Side-chain changes in a minibinder against a FeoA-like domain

The binder covered a patch of the target, a ferrous iron transporter FeoA-like domain-containing protein, centred on a loop that displays two prolines, a phenylalanine and an aspartate. The patch continued across the neighbouring strands, with charged side chains around it. The binder was a helical miniprotein of 84 residues.

Target sequence: MKKTLAGLKPGQSGVVDGLTAAGAVKRHFLDMGITKGVRITVERIAPFGDPIAVRLRGYSLSLRRDEAAKIELEG

Starting binder sequence: SLEDKMKGKSSAELAKIAEESVEILKDIDLFDKKFQEKFLEAGKILSKVLDEKIKEGKLDKKYYKKFDKFIKKIKEFEEKLKNQ

The two are predicted to dock like this:
């Protein structure tokens, strides 16, 4: 039972522990700065459940819910 | 899918989503372009579901003004993004 970014509510933060994505998707996450040890804060979740606006490293970016589910957080 | 999830919601649930979506649209420019594009994509899916359910008579009429407002605002937002 691994905590993921998709489980956070607006205003909550977590520290990246790992990624369950592979290949090009994982490389894309790494290129966006989603790496082990980075703190990510959920800023807003659209009422559809998707997209999710997050903040890391002093900037904001948008994730799909299924992408956020692939970002594992420290317990 | 998002479409399937929306089709399974009650009129009251859909009205709440529509209202909250319209509220986000008031400040949509505060979010990055990727958020705006994904929000539009999701909003268009809900607009389609609402149009279909209205034609089929499957939505409670007391929420029709809220549904119509949502559909109009999503269309306006789509046109705004095309003109950027």
């Amino acid at each position: 039972m691994k905590k993921t970014l998709a489980g956070l509510k607006p205003g909550q933060s977590g520290v990246v522990d790992g990624l369950t994505a592979a290949g090009a998707v994982k490389r894309h996450f790494l290129d966006m700065g989603i790496t082990k040890g980075v703190r990510i804060t959920v800023e807003r979740i659209a009422p559809f459940g998707d997209p999710i606006a997050v903040r890391l490293r002093g900037y904001s970016l948008s994730l799909r819910r299924d992408e956020a589910a692939k970002i594992e957080l420290e317990g | 899918s998002l479409e399937d999830k929306m089709k399974g919601k009650s009129s009251a649930e859909l009205a709440k989503i529509a209202e909250e979506s319209v509220e986000i649209l008031k400040d949509i420019d505060l979010f990055d372009k990727k958020f705006q594009e994904k929000f539009l994509e999701a909003g268009k899916i809900l607009s389609k579901v609402l149009d279909e359910k209205i034609k089929e008579g499957k939505l409670d009429k007391k929420y029709y003004k809220k549904f119509d407002k949502f559909i109009k605002k999503i269309k306006e937002f789509e046109e705004k993004l095309k003109n950027q």

All structures and binding effects here were computed, not measured, and may be mistaken. Each design was made from the current lead, the best design up to that point, and compared with it.

The first change, L46T, replaced a leucine in binder helix 3 that rested against target Phe48. Predicted affinity rose, and this design became the current lead. Threonine still touched Phe48, so the contacts did not explain the gain, though a smaller, more polar side chain may suit this spot.

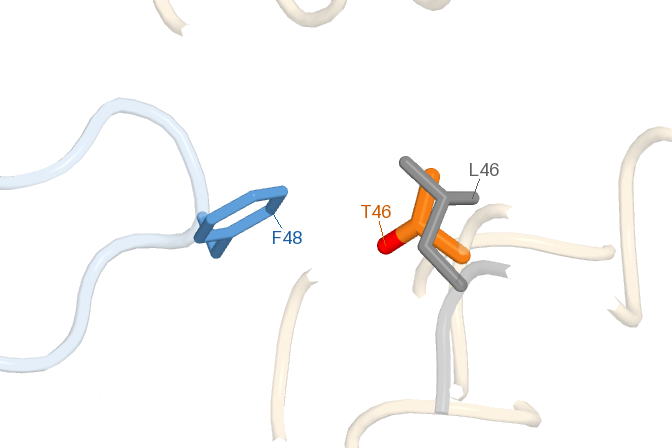
L46T beside target Phe48, with the old side chain in gray, the new one in orange and the target residue in blue. Throughout, dashed lines are the polar contacts of just the one model drawn; the text counts only contacts that most of the models share.

F39W enlarged a helix 3 phenylalanine that lay against target Ala46 and Phe48. The design was predicted to bind far worse. It could not be placed reliably on the target, possibly because the space beside the loop was too tight for an indole ring.

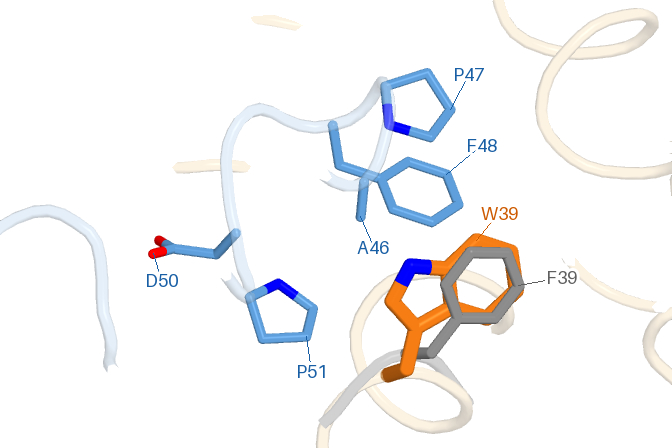
F39W laid onto the earlier design's pose, with target Ala46, Pro47, Phe48, Asp50 and Pro51.

In the binder loop before helix 3, F31K put lysine in place of a ring that contacted target Arg44 and Ala53. A large predicted loss followed, and the binding position became uncertain. Losing the flat aromatic surface was a likely cause, perhaps compounded by a positive charge near the arginine.

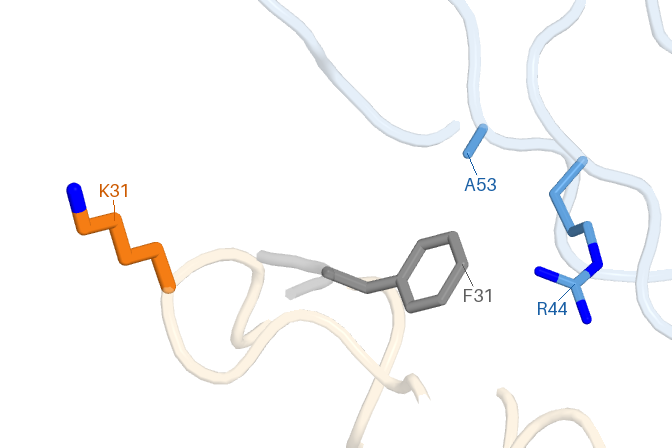
F31K superimposed on the earlier design's pose, near target Arg44 and Ala53.

I24M altered a helix 2 isoleucine that touched target Arg44 in the current lead. The modelled interaction got stronger, and the change was carried forward with L46T. Methionine kept that contact and also reached target Ala46 and Pro47, suggesting that its longer, flexible chain could follow the contour of the loop.

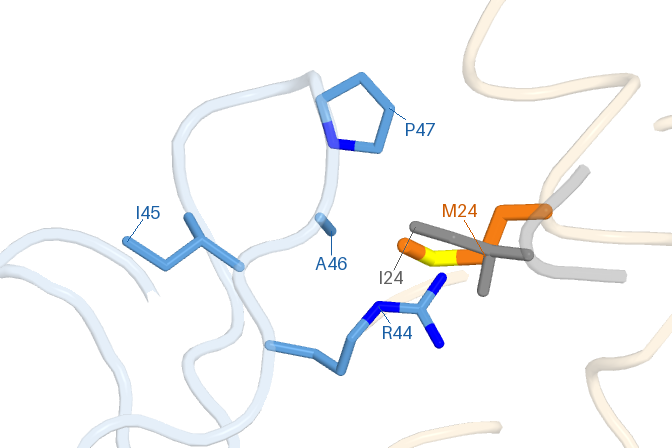
I24M with target Arg44, Ile45, Ala46 and Pro47.

F35M exchanged a helix 3 ring that spanned target Pro51, Ile52, Ala53 and Ser62. Predicted affinity fell sharply. Methionine held the other contacts but missed Ile52, and binder Met24 lost touch with target Pro47. A new salt bridge from binder Asp27 to target Arg44 apparently could not make up for the broad packing of the ring.

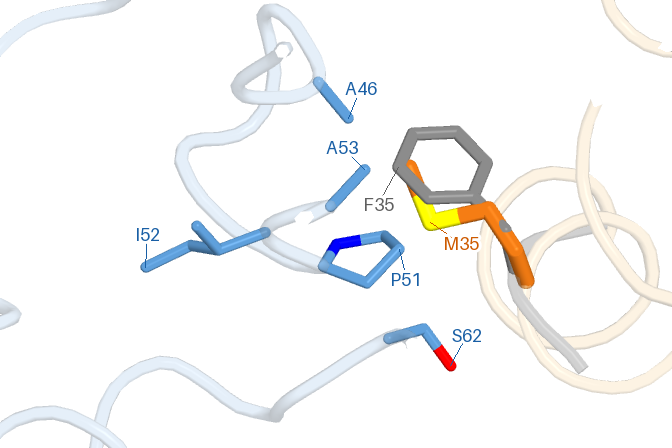
F35M with target Ala46, Pro51, Ile52, Ala53 and Ser62.

I17M replaced the helix 2 isoleucine that met target Pro47 and Phe48. This design was predicted to bind worse and was set aside. Methionine touched the same residues, leaving the loss without a clear structural explanation.

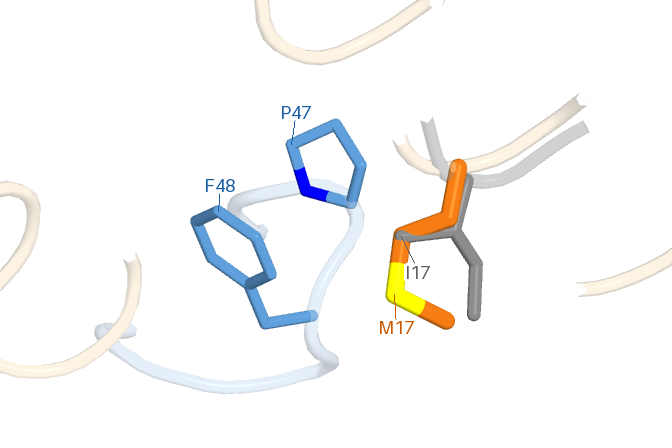
I17M beside target Pro47 and Phe48.

T46V returned to the binder threonine lying against target Phe48. The modelled interaction got weaker, although valine preserved the contact. Valine has nearly the shape of threonine, with a methyl in place of the hydroxyl. Since threonine outranked both valine and leucine, its polarity probably mattered, and it stayed.

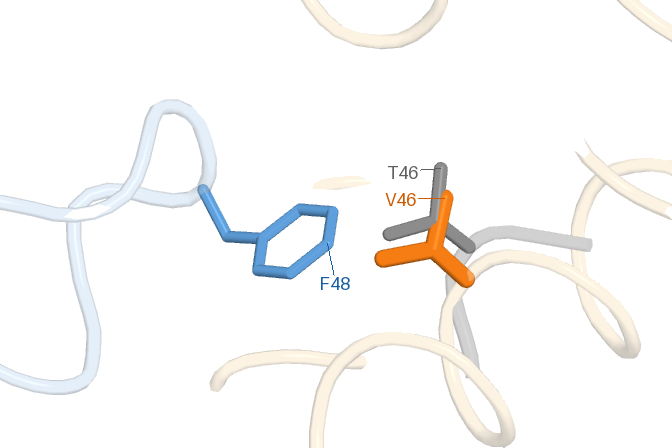
T46V beside target Phe48.

A42Q lengthened a helix 3 alanine that also touched target Phe48. Predicted affinity was essentially unchanged, and the current lead stood. Glutamine kept the contact, while elsewhere binder Asp32 gained a hydrogen bond to target Ser62 and binder Lys34 a salt bridge to target Glu67. There seemed to be room for a larger residue, but the added polar contacts brought no net benefit.

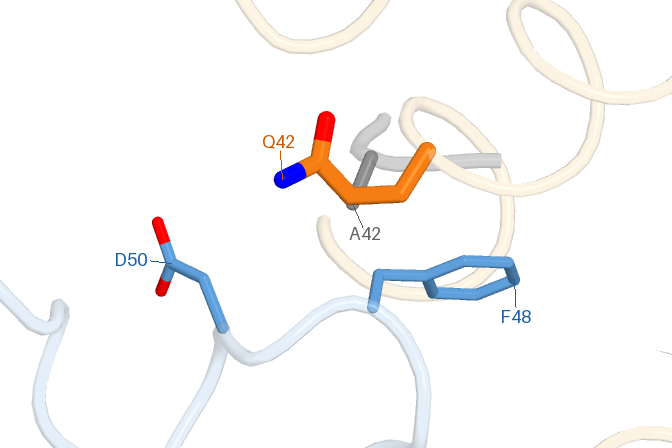
A42Q with target Phe48 and Asp50.

G43K added a long, charged side chain to helix 3, where glycine had only grazed target Phe48. The result was a large predicted loss, with no dependable arrangement of the complex. Glycine may have left space needed by the target's ring or by the binder's own helices.

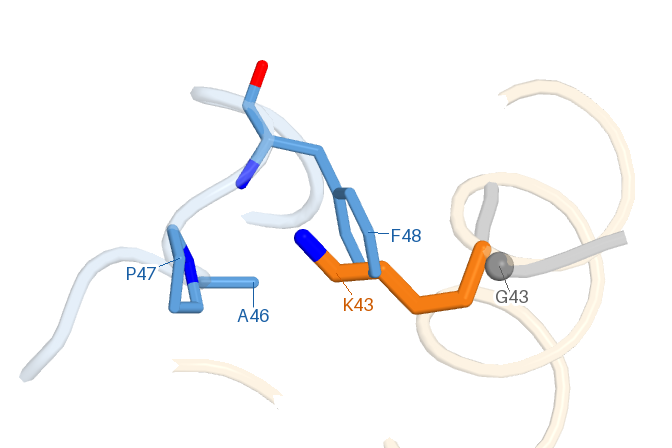
G43K laid onto the earlier design's pose, with target Ala46, Pro47 and Phe48.

A42N placed a short amide where binder Ala42 met target Phe48. The design was predicted to bind far better and became the current lead. Asparagine kept the Phe48 contact and hydrogen-bonded to both the backbone and side chain of target Asp50. Elsewhere, binder Asp27 formed a salt bridge with target Arg44, and binder Asp32 and Lys34 hydrogen-bonded to target Ser62. Reach probably mattered: alanine has no amide, and glutamine carries its amide one carbon farther out.

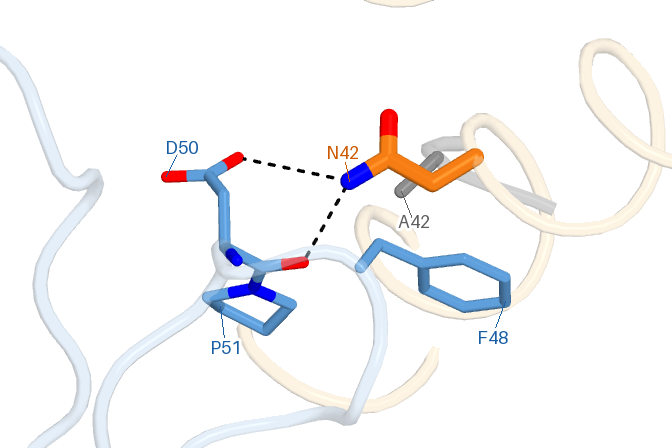
A42N with target Phe48, Asp50 and Pro51.

K38A shortened a helix 3 lysine that now lay along target Asp50 and Pro51 and formed a salt bridge with the aspartate. Predicted affinity fell steeply, and no clear binding mode emerged. Alanine removed both the charge and most of the chain, so either could have been responsible.

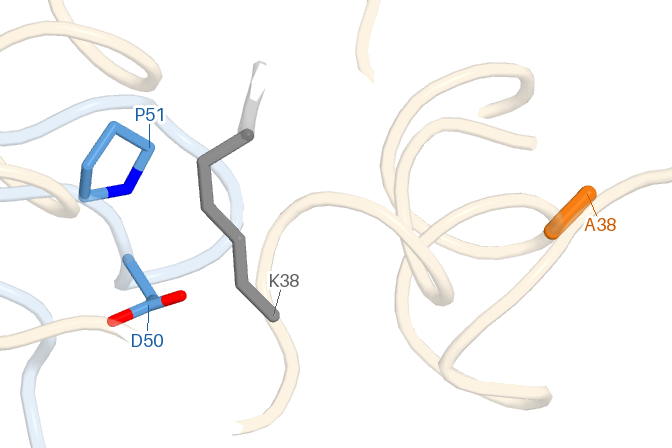
K38A superimposed on the earlier design's pose, near target Asp50 and Pro51.

K38L substituted a branched hydrocarbon for the same lysine beside target Asp50 and Pro51. The modelled interaction got much weaker, again without a trustworthy placement. Nonpolar bulk alone apparently could not stand in for lysine's reach and charge.

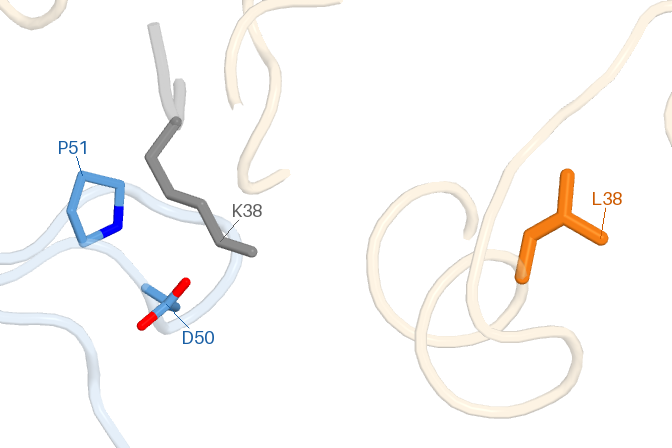
K38L laid onto the earlier design's pose, with target Asp50 and Pro51.

F31L swapped the binder ring against target Arg44 and Ala53 for an aliphatic side chain. It was predicted to bind far worse, and its position on the target was unresolved. With leucine and lysine both faring badly, the site seemed to need the aromatic face, which can lie flat against an arginine.

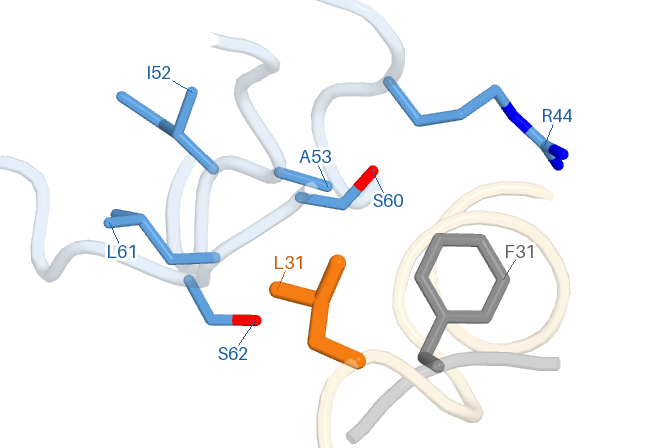
F31L on the earlier design's pose, with target Arg44, Ile52, Ala53, Ser60, Leu61 and Ser62.

F39Q introduced a polar amide where binder Phe39 contacted target Ala46 and Phe48. The predicted loss was large, and the model gave no convincing complex. Together with the tryptophan result, this suggested a nonpolar site closely fitted to a phenyl ring.

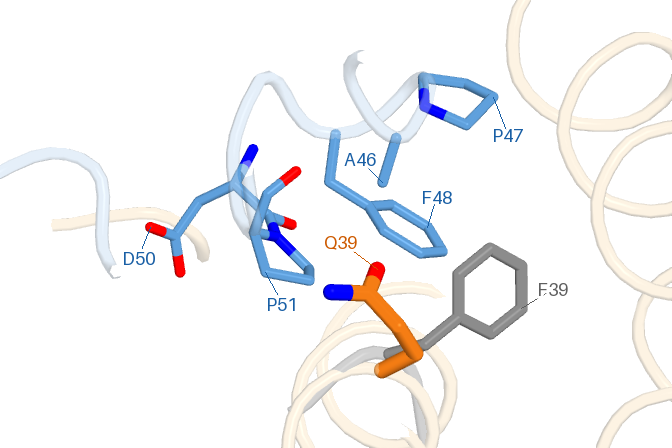
F39Q on the earlier design's pose, with target Ala46, Pro47, Phe48, Asp50 and Pro51.

K38E reversed the charge of the binder lysine that paired with target Asp50 and leaned on Pro51. Predicted affinity fell a long way, leaving the bound geometry in doubt. Glutamate may have repelled Asp50, but the neutral replacements had also done badly, pointing to the lost salt bridge as a shared cause.

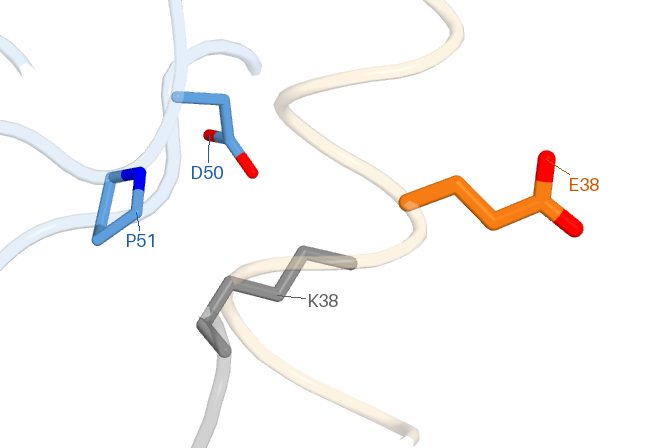
K38E superimposed on the earlier design's pose, near target Asp50 and Pro51.

D27Q neutralized and lengthened the helix 2 aspartate that formed a salt bridge with target Arg44. The modelled interaction became far weaker, and the binder could not be positioned with confidence. The charge pair probably helped secure this side of the interface, though the change in length could also have contributed.

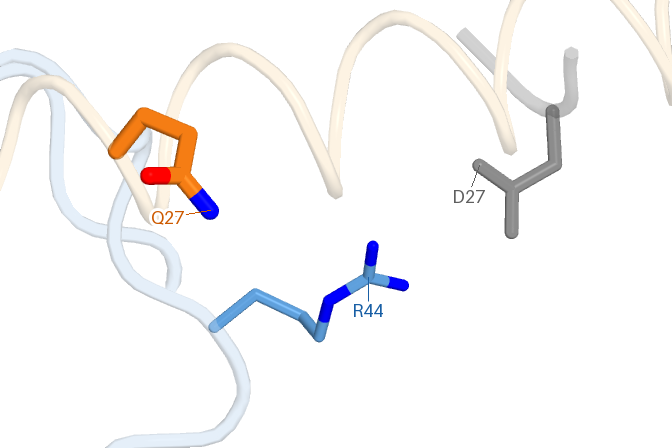
D27Q laid onto the earlier design's pose, beside target Arg44.

M24W put a bulky ring in place of the binder methionine touching target Arg44, Ala46 and Pro47. This brought a large predicted loss. Tryptophan kept those contacts and added target Ile45, and binder Lys34 no longer sat near the like-charged target Arg64. However, binder Ile17 parted from target Pro47, and binder Asp27 lost its salt bridge to Arg44. The rigid indole likely made room for itself at its neighbours' expense.

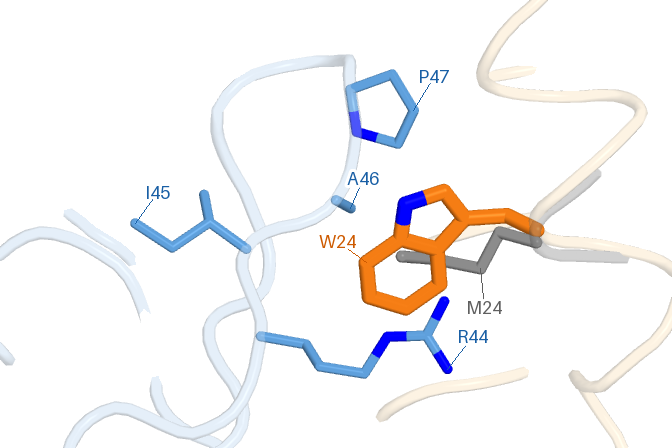
M24W with target Arg44, Ile45, Ala46 and Pro47.

The best design overall was I24M+A42N+L46T. It was predicted to bind far better than the start, and its interface was modelled with confidence.

Final binder sequence: SLEDKMKGKSSAELAKIAEESVEMLKDIDLFDKKFQEKFLENGKITSKVLDEKIKEGKLDKKYYKKFDKFIKKIKEFEEKLKNQ

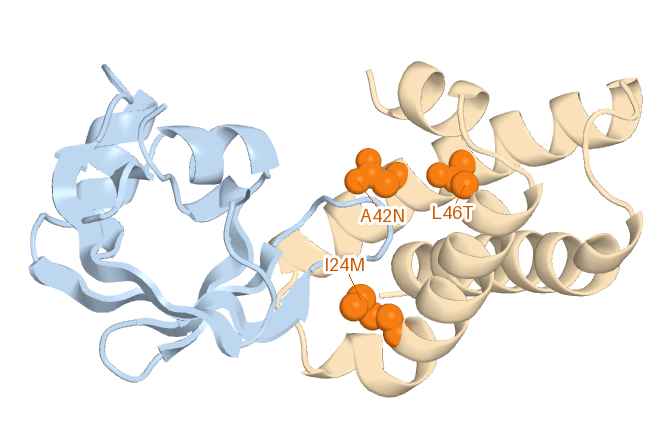
The final complex, with the target in pale blue, the binder in pale orange and the side chains of I24M+A42N+L46T as orange spheres.

The predictions favored a closely fitted nonpolar surface built on binder phenylalanines: Phe31 against target Arg44 and Ala53, Phe35 across target Pro51 to Ala53 and Ser62, and Phe39 against target Ala46 and Phe48. Around the target's loop, they preferred isoleucine at binder position 17, flexible methionine at 24, the space left by glycine at 43 and small, polar threonine at 46.

They also favored polar partners of suitable length and charge: binder Asn42 and Lys38 for target Asp50, and binder Asp27 for target Arg44. On this evidence, the changes to avoid in the binder were replacing those phenylalanines, removing the charge at 27 or 38, placing tryptophan at 24 or lysine at 43, and, less severely, using methionine at 17 or a purely nonpolar side chain at 46.